# Nanobody swaps against lipoprotein LprG

The target was lipoprotein LprG from Actinoplanes.

Target sequence: MKWYHAALVTAAVLATAGCSTPESPAPAAPAPATSPPAPSPGPAGPSPREQLLAALEKTRNATYRFTTDGEAPDAKKVTGSGVHDPKARRISVKYTLTGTGSTQRIVIGSDLYSRSADGETWVHLDLKRIKADSPYAYDMTDPTGLSRFTKAIDEVASIGPNTYGGTIDIDSDRFLPVGTPAVSVLGGGGAFTATTDAAGWVTSIKVSLKDGTDTLEMTTTLSAHGKASGIRKPARSGEAMDFYYD

Starting nanobody, numbered sequentially along the chain: EVQLLESGGGEVQPGGSLRLSCAASGFTAEISYDSWYRQAPGKQREWVSTITNGGTTHYAESVKGRFTISRDNAKNTLYLQMSSLRAEDTAVYYCAKEDFYRDGNFPISKFYWGQGTLVTVKP

This is the structural model for those sequences.
Amino acid sequence: MKWYHAALVTAAVLATAGCSTPESPAPAAPAPATSPPAPSPGPAGPSPREQLLAALEKTRNATYRFTTDGEAPDAKKVTGSGVHDPKARRISVKYTLTGTGSTQRIVIGSDLYSRSADGETWVHLDLKRIKADSPYAYDMTDPTGLSRFTKAIDEVASIGPNTYGGTIDIDSDRFLPVGTPAVSVLGGGGAFTATTDAAGWVTSIKVSLKDGTDTLEMTTTLSAHGKASGIRKPARSGEAMDFYYD
Amino acid sequence: EVQLLESGGGEVQPGGSLRLSCAASGFTAEISYDSWYRQAPGKQREWVSTITNGGTTHYAESVKGRFTISRDNAKNTLYLQMSSLRAEDTAVYYCAKEDFYRDGNFPISKFYWGQGTLVTVKP
């Protein structure tokens, strides 16, 4: 909503004269489209966008736990949880997708440990040996997608106490909601809501995407900000077969 | 849901040949690694052979030169051609499919297993 106090410009009424019986005066020219006055000076302190960006920056530089819950195209339900420790370059995740099953991953630096279920043996992969075109290629600089979400934010407004809403612009870099495993990508744009707490942490992010009749809606809840992550490598693991490095 | 069905097992004499098949049905991922594993009585399941998404083949040392893995994408069928069979090749053979879901915030894959087919090489 634009905040203008534009005065309507009223054109003078011109009477037609000379060739016919007097008619009702021509109506005034249409008022120009309302031109709001110049915006008021910004409020004291940061804008809603600046507030949210500061909270996202604070959050991505700290350890946090997360849960993800939602629905992707083709009625696939996604649930997930994890811990991200950016300073130690560690992440631990567990995902469940309808019709696929589950997966568990631990990354410590360039060491990836993977298994499909509790009780199975962990398999170790060396991410430095994984080729760029491998399905196991992975970029640990933004493992939860929090930086990609931050870059995708377009418009931001305050919609309540510690609550922000806005739009996201999805580019060809395969944006995904924060903490979501690989799912079908929807193009175009979308909407988000985000919440913060009194300490300035981001506590939730909800993303809604739509492309024709296909929809994706994911809610990510963040917690335990700044607390020790507890991420450790598994006590035992087997080495991945050499063909994964091919 | 992906389902895998092996066939082609049976009894053979040493030096003989068999061809195993594994028919895949159901929705499959865009990227897949297809493998054969085997389990002899009293032993752990062991890897035999893999064909990658790009078609590159890999073999365990114990079967290299004797076994050939192949795939017919039009039929969604994986094959293992076994020749020069030995008593030590006696096992239940399983096909396995590792489906990869598109890259995202974190890599994800899923393994599917068949029920197995018995290969017996007589002493």
């Amino acid at each position: 909503m634009k905040w203008y106090h534009a005065a309507l410009v009223t054109a003078a009424v011109l009477a037609t004269a000379g060739c016919s019986t007097p008619e009702s005066p021509a109506p005034a020219a249409p008022a120009p489209a309302t031109s709001p006055p110049a915006p008021s000076p910004g409020p004291a302190g940061p804008s809603p966008r600046e507030q949210l960006l500061a909270a996202l920056e604070k959050t991505r530089n700290a350890t946090y736990r997360f849960t993800t819950d939602g629905e992707a195209p083709d009625a696939k339900k996604v649930t997930g949880s994890g811990v991200h420790d950016p300073k130690a370059r560690r992440i631990s995740v567990k995902y469940t997708l309808t019709g696929t099953g589950s997966t568990q991953r631990i990354v410590i630096g360039s060491d990836l440990y993977s298994r499909s279920a509790d009780g199975e043996t962990w398999v170790h992969l060396d991410l430095k040996r994984i080729k760029a075109d491998s399905p196991y290629a992975y970029d640990m600089t933004d493992p939860t997608g929090l930086s990609r979400f931050t870059k995708a934010i377009d418009e931001v407004a305050s919609i309540g106490p510690n609550t922000y809403g806005g739009t996201i612009d999805i580019d060809s870099d395969r944006f995904l909601p924060v903490g979501t495993p690989a799912v079908s990508v929807l193009g175009g744009g979308g909407a988000f809501t985000a919440t913060t707490d009194a300490a300035g942490w981001v506590t939730s992010i909800k993303v809604s995407l739509k492309d024709g009749t296909d929809t994706l809606e994911m809610t990510t809840t963040l917690s335990a900000h700044g607390k020790a992550s507890g991420i450790r490598k598994p006590a035992r693991s087997g080495e991945a077969m050499d063909f994964y490095y091919d | 849901e992906v389902q895998l069905l092996e066939s082609g097992g049976g009894e053979v004499q040493p030096g003989g040949s068999l061809r195993l098949s594994c028919a895949a049905s159901g929705f499959t991922a865009e990227i897949s690694y297809d493998s054969w594993y085997r389990q002899a009585p009293g032993k752990q399941r062991e890897w035999v052979s893999t064909i990658t998404n790009g078609g590159t083949t890999h073999y365990a040392e114990s079967v290299k030169g004797r076994f050939t893995i192949s795939r017919d994408n039009a039929k969604n069928t994986l094959y293992l051609q076994m020749s020069s069979l030995r008593a030590e090749d006696t096992a239940v053979y399983y096909c396995a499919k590792e489906d990869f879901y598109r890259d995202g915030n974190f890599p994800i894959s899923k393994f599917y297993w068949g029920q197995g087919t018995l290969v017996t090489v007589k002493p």

All structures and binding changes here were predicted by computation, not observed.

## 1. F106R and F111L

The binder swaps F106R and F111L came out far behind the starting parent sequence in the prediction. In CDR3, F106 had rested against target I91, V93 and Y138, while F111 only grazed target Y244. No reliable pose emerged, but a charge in that hydrophobic patch was a plausible cause.

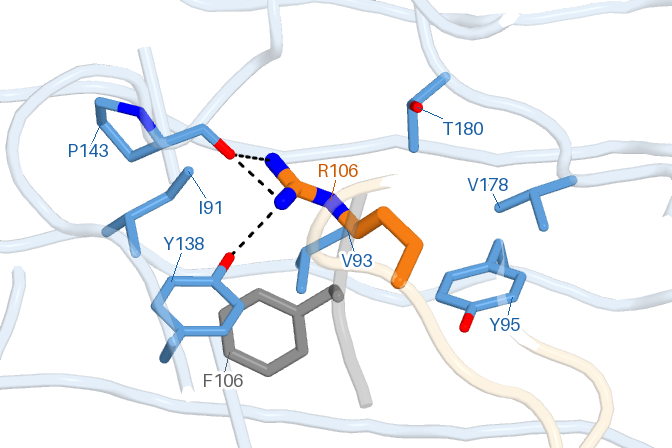
F106R near target I91, V93 and Y138, with the old side chain gray, the new one orange and target residues blue. The close-ups each come from a single predicted structure, whose polar contacts are dashed; the discussion ignores those that don't recur across predictions.

## 2. T50L and P107I

T50L with P107I scored about level, so the parent sequence stayed. Binder L50 kept the threonine's contact with target F243. In a shifted pose, I107 traded a backbone hydrogen bond to target R105 for bonds to Y95 and T103, and packed against R105 and P135 instead of Y138. Contacts lost by binder F106 and S109 may have offset the gains.

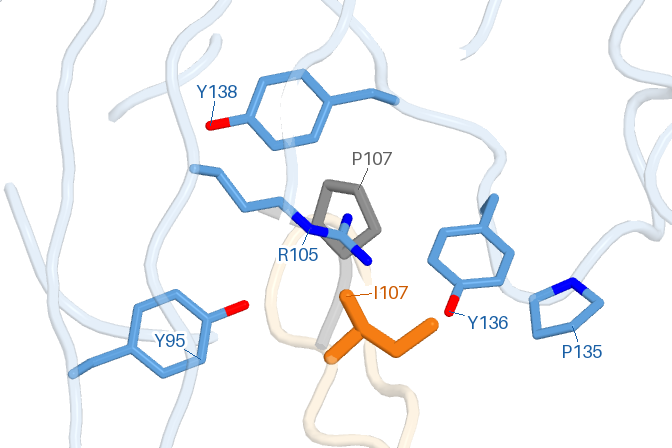
P107I with target Y95, R105, P135 and Y138.

## 3. F100N and F111G

The calculation strongly disfavored F100N with F111G. The binder's F100 ring had lain against target P135 and Y136, and the candidate could not be placed confidently. A small amide probably replaced that ring poorly, although glycine could also have loosened CDR3.

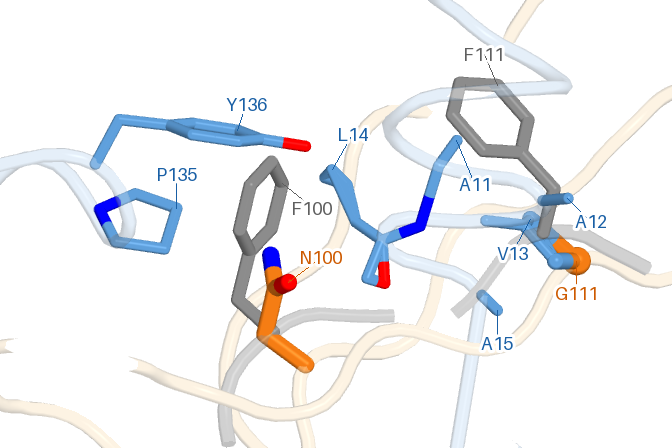
F100N and F111G with target P135, Y136 and A11 through A15.

## 4. Y33E and F111I

Predicted affinity decreased sharply with Y33E and F111I. Y33, in CDR1, had touched target P135, F243 and Y244. There was no dependable pose to inspect, but a carboxylate seemed a poor partner for that cluster of rings.

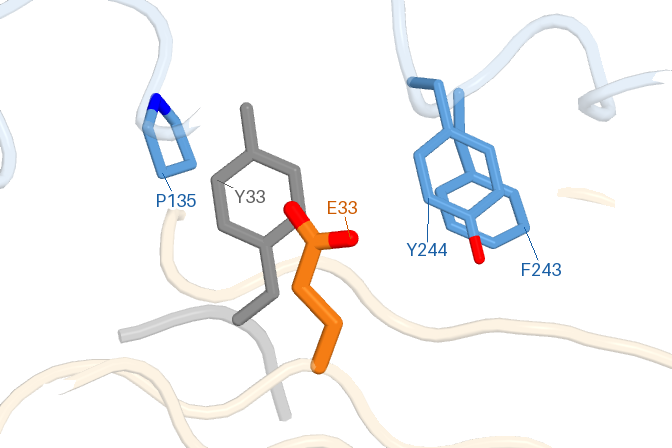
Y33E with target P135, F243 and Y244.

## 5. Y101G and S109M

The candidate carrying Y101G and S109M was far inferior by the score. Binder Y101 had only brushed target A182, while S109 had hydrogen-bonded to target Y136. Methionine lacks serine's hydroxyl and glycine adds flexibility, so either could have mattered; the pose was too uncertain to tell.

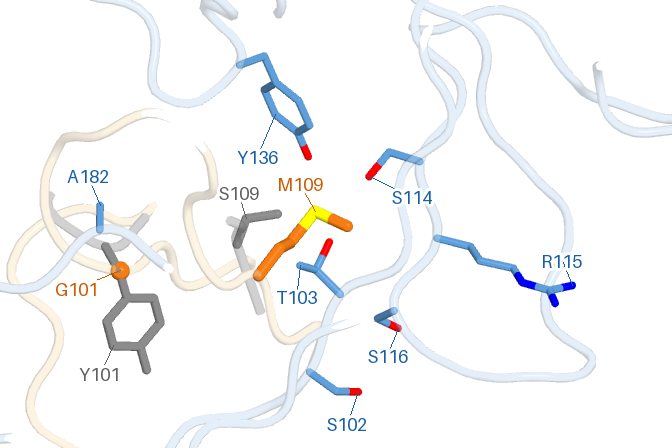
S109M and Y101G with target T103, S116, Y136 and A182.

## 6. F106L and F111M

F106L with F111M was predicted to be harmless but no better, and was not kept. As the pose moved, binder L106 retained target V93 and Y138, left I91 and reached Y95, T103 and R105. Binder M111 made no stable contact. The patch around position 106 apparently accepted a nonpolar side chain without a ring.

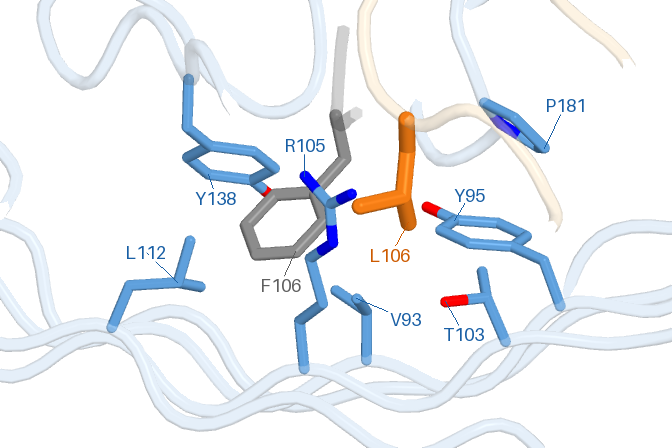
F106L with target V93, Y95, T103, R105 and Y138.

## 7. T50Y

On its own, T50Y was predicted to be very harmful. This CDR2 threonine had sat against target F243, and the tyrosine version gave no trustworthy pose. Since leucine had been tolerated in candidate 2, the larger, rigid ring probably did not fit.

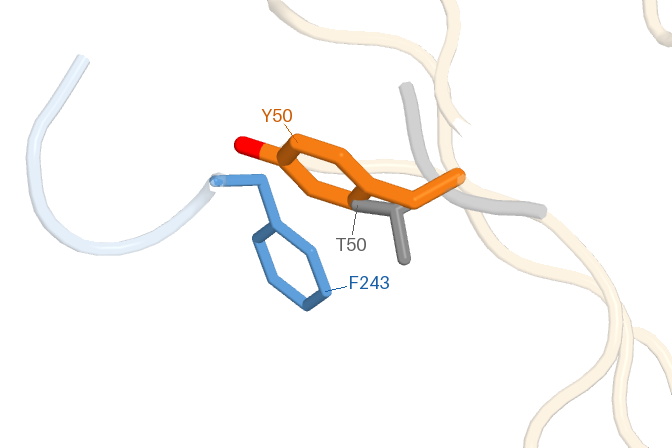
T50Y with target F243.

## 8. H58Y and S109T

H58Y with S109T came out behind in the prediction. Binder Y58 preserved histidine's packing against target F243 and D246 and its hydrogen bond to D246. T109 bonded to target T103 instead of Y136, and in the altered pose binder P107 let go of target R105 and Y138. That suggested a cost in CDR3, though neither swap was isolated.

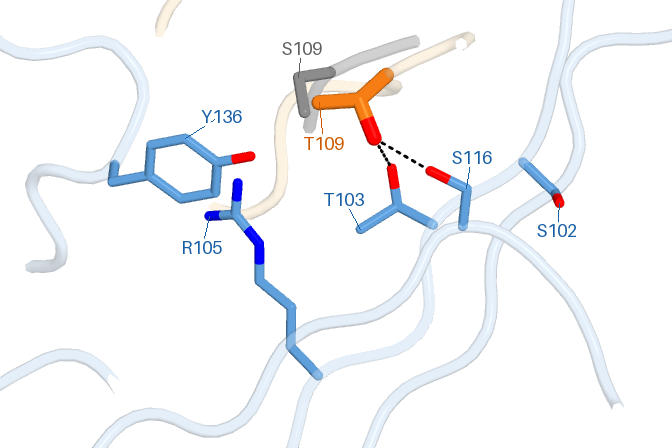
S109T with target T103, R105 and Y136.

## 9. Y33F and E98Y

Together, Y33F and E98Y greatly decreased predicted affinity. Binder E98 had hydrogen-bonded to target Y136 and Y244, and Y33 had also leaned on Y244. No convincing pose resulted. Replacing a carboxylate suited to tyrosine hydroxyls with a bulky ring was a likely cost, though the missing Y33 hydroxyl could have contributed.

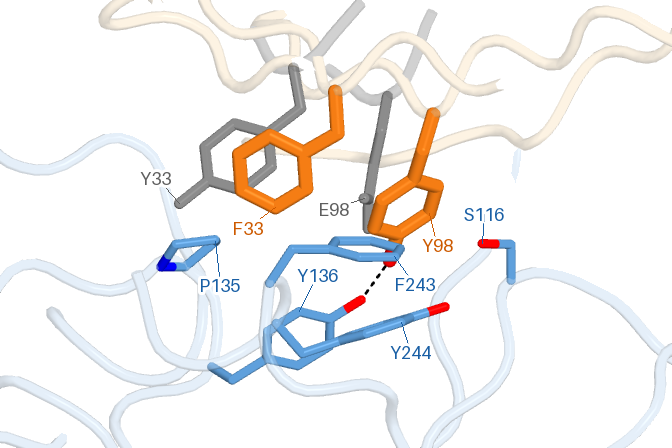
E98Y and Y33F with target P135, Y136, F243 and Y244.

## 10. D103L

The single swap D103L came out far ahead in the prediction and entered the parent sequence. The CDR3 aspartate had scarcely reached target R174, L176 and A182, whereas leucine settled against P181. The pose shifted, and binder N105 gained packing against target Y138 and hydrogen bonds to the D139 and P143 backbones, although binder P107 and S109 lost contacts. A nonpolar side chain probably suited the proline surface better than a poorly paired charge.

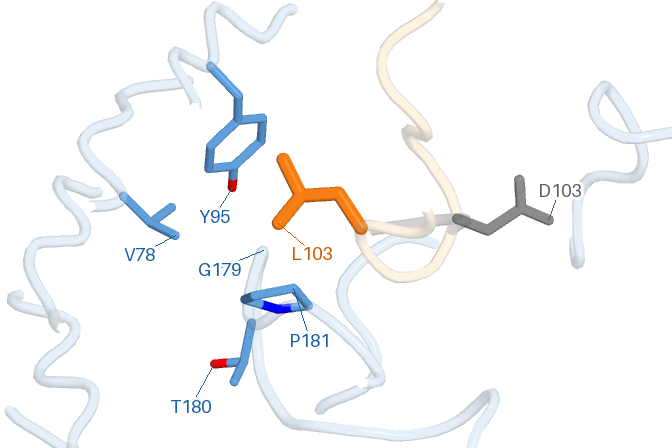
D103L with target V78, Y95 and P181, the old binder laid onto the new pose.

## 11. Y33R and F111N

Against the new parent sequence, Y33R with F111N was heavily disfavored by the calculation. Binder R33 kept target F243 and hydrogen-bonded to Y136, but lost P135 and Y244. N111 bonded to target S116 and E120, while the rearranged pose separated binder E98 from target Y244. The added polar contacts apparently could not replace the hold on the ring cluster.

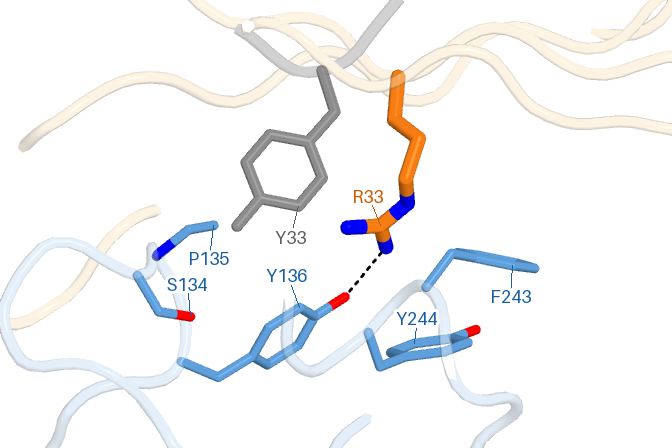
Y33R with target P135, Y136, F243 and Y244.

## 12. Y33W and S109K

By the score, Y33W with S109K was greatly inferior. Binder W33 retained the tyrosine's partners and added target Y136, to which K109 also hydrogen-bonded. These local contacts did not explain the drop. The extra bulk may have forced the accompanying pose change, in which binder N105 lost target Y138, D139 and P143.

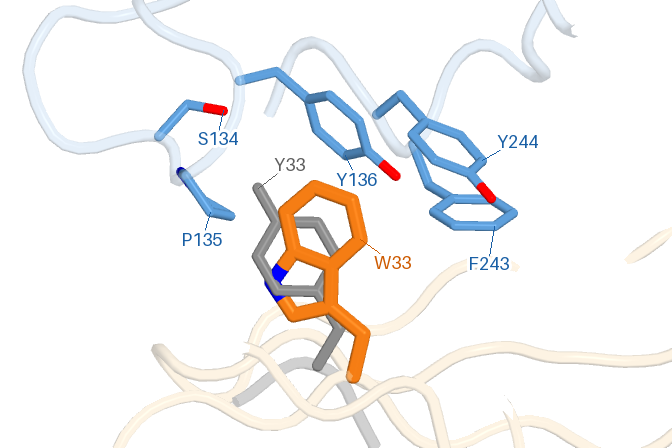
Y33W with target P135, Y136, F243 and Y244.

## 13. T52K and P107S

Predicted affinity increased with T52K and P107S, and both joined D103L in the parent sequence. In CDR2, T52 had touched and hydrogen-bonded to target D246; the longer lysine bonded to the backbones of F243 and D246. Binder S107 kept proline's backbone hydrogen bond to target R105 but packed against P135 instead of R105. Nearby, binder F106 and S109 gained contacts with target T103, and I108 with target Y95. Either swap could have supplied the benefit.

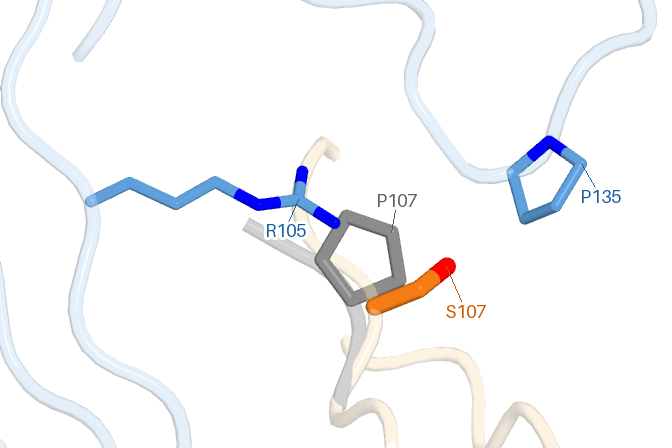
P107S with target R105 and P135.

## 14. S107G

S107G was predicted to be harmful relative to the updated parent sequence. The backbone hydrogen bond to target R105 survived, but the P135 contact went with the side chain, and binder F106 and S109 lost contacts with target T103. Glycine may have left the loop less well seated.

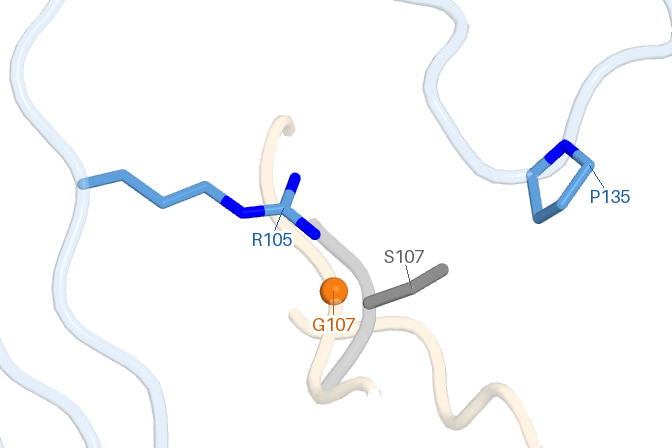
S107G with target R105 and P135.

## 15. S107N

The calculation disfavored S107N. Asparagine kept the bond to target R105 and replaced packing against P135 with a hydrogen bond to its backbone. Binder I108 lost target Y95, and S109 again lost its backbone bond to target T103. Serine seemed to support these neighbors better than either glycine or asparagine.

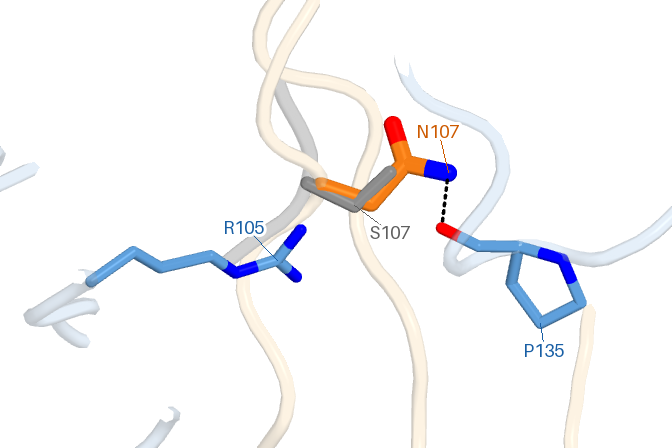
S107N with target R105 and P135.

## 16. S35Y and S109Y

S35Y with S109Y finished far behind in the prediction. Binder S35 had hardly met target F243, whereas Y35 pressed against it and hydrogen-bonded to Y244. Y109 spread over target T103, R115, S116 and Y136, giving up serine's bonds to S116 and Y136 for others. Meanwhile, binder Y33 lost its packing against target F243, and E98 against target Y244, suggesting that the new rings crowded out more useful contacts.

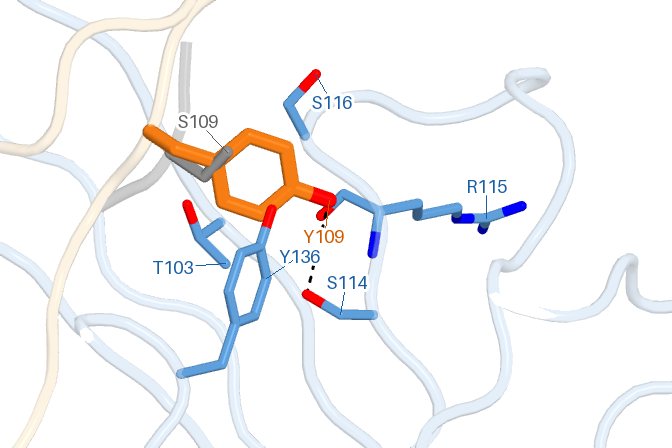
S109Y with target T103, S114, R115, S116 and Y136.

## 17. E98M and K110N

E98M with K110N brought a large decrease in predicted affinity. Binder M98 still touched target Y244 but lacked glutamate's hydrogen bonds to Y136 and Y244, and binder Y33 lost Y244. N110 bonded to the backbone of target T100, which lysine had only skimmed. The missing carboxylate was the likelier cause, consistent with candidate 9, though it was never tested alone.

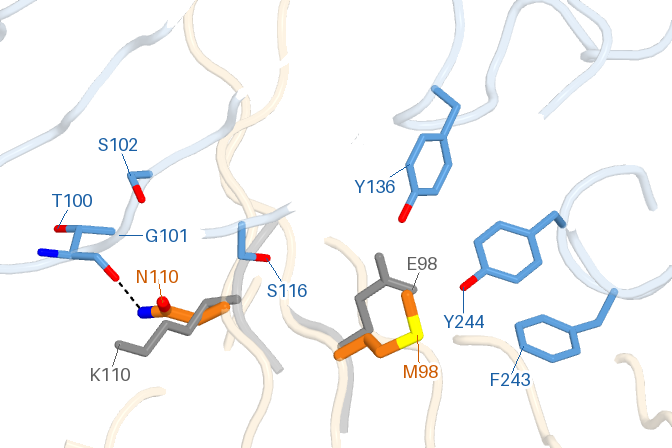
E98M and K110N with target T100, Y136 and Y244.

## What the predictions favored

Candidate 13, carrying T52K, D103L and P107S, was the best overall. It came out far ahead of the start in the prediction, with a confidently modelled interface.

Final sequence: EVQLLESGGGEVQPGGSLRLSCAASGFTAEISYDSWYRQAPGKQREWVSTIKNGGTTHYAESVKGRFTISRDNAKNTLYLQMSSLRAEDTAVYYCAKEDFYRLGNFSISKFYWGQGTLVTVKP

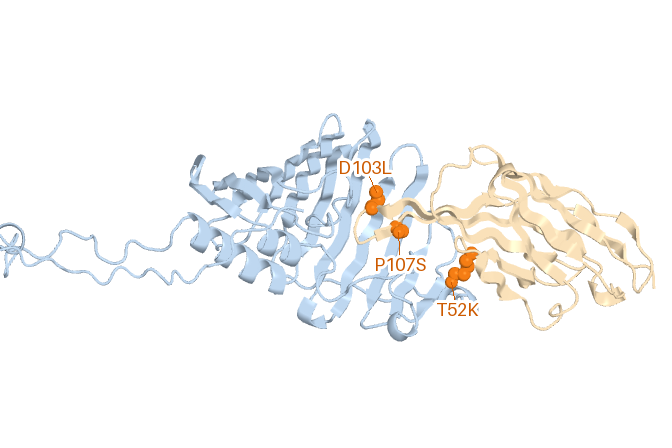
The whole final complex, with the target pale blue, the binder pale orange and side chains that differ from the start as orange spheres.

The predictions favored a binder that met target P135, Y136, F243 and Y244 with rings at Y33, W47, H58 and F100, and with a carboxylate at E98 bonded to both tyrosines. Beside them, a modest side chain suited binder position 50, and K52 reached the target backbone.

In CDR3, the clearest computed gain came from leucine at 103, which lay against target V78 and P181 in the final model. Hydrophobic residues at binder positions 106 and 108 covered the target strands around Y95 and T103, while small serines at 107 and 109 accompanied backbone hydrogen bonds to target R105, T103 and S116.

The calculation argued against tyrosine at binder position 50 and glycine or asparagine at 107. On the weaker evidence of paired swaps, it also disfavored replacing Y33, E98 or F100, putting a charge at 106, and enlarging 35 or 109. Extra contacts did not raise predicted affinity when they came at the expense of those made by Y33 and E98.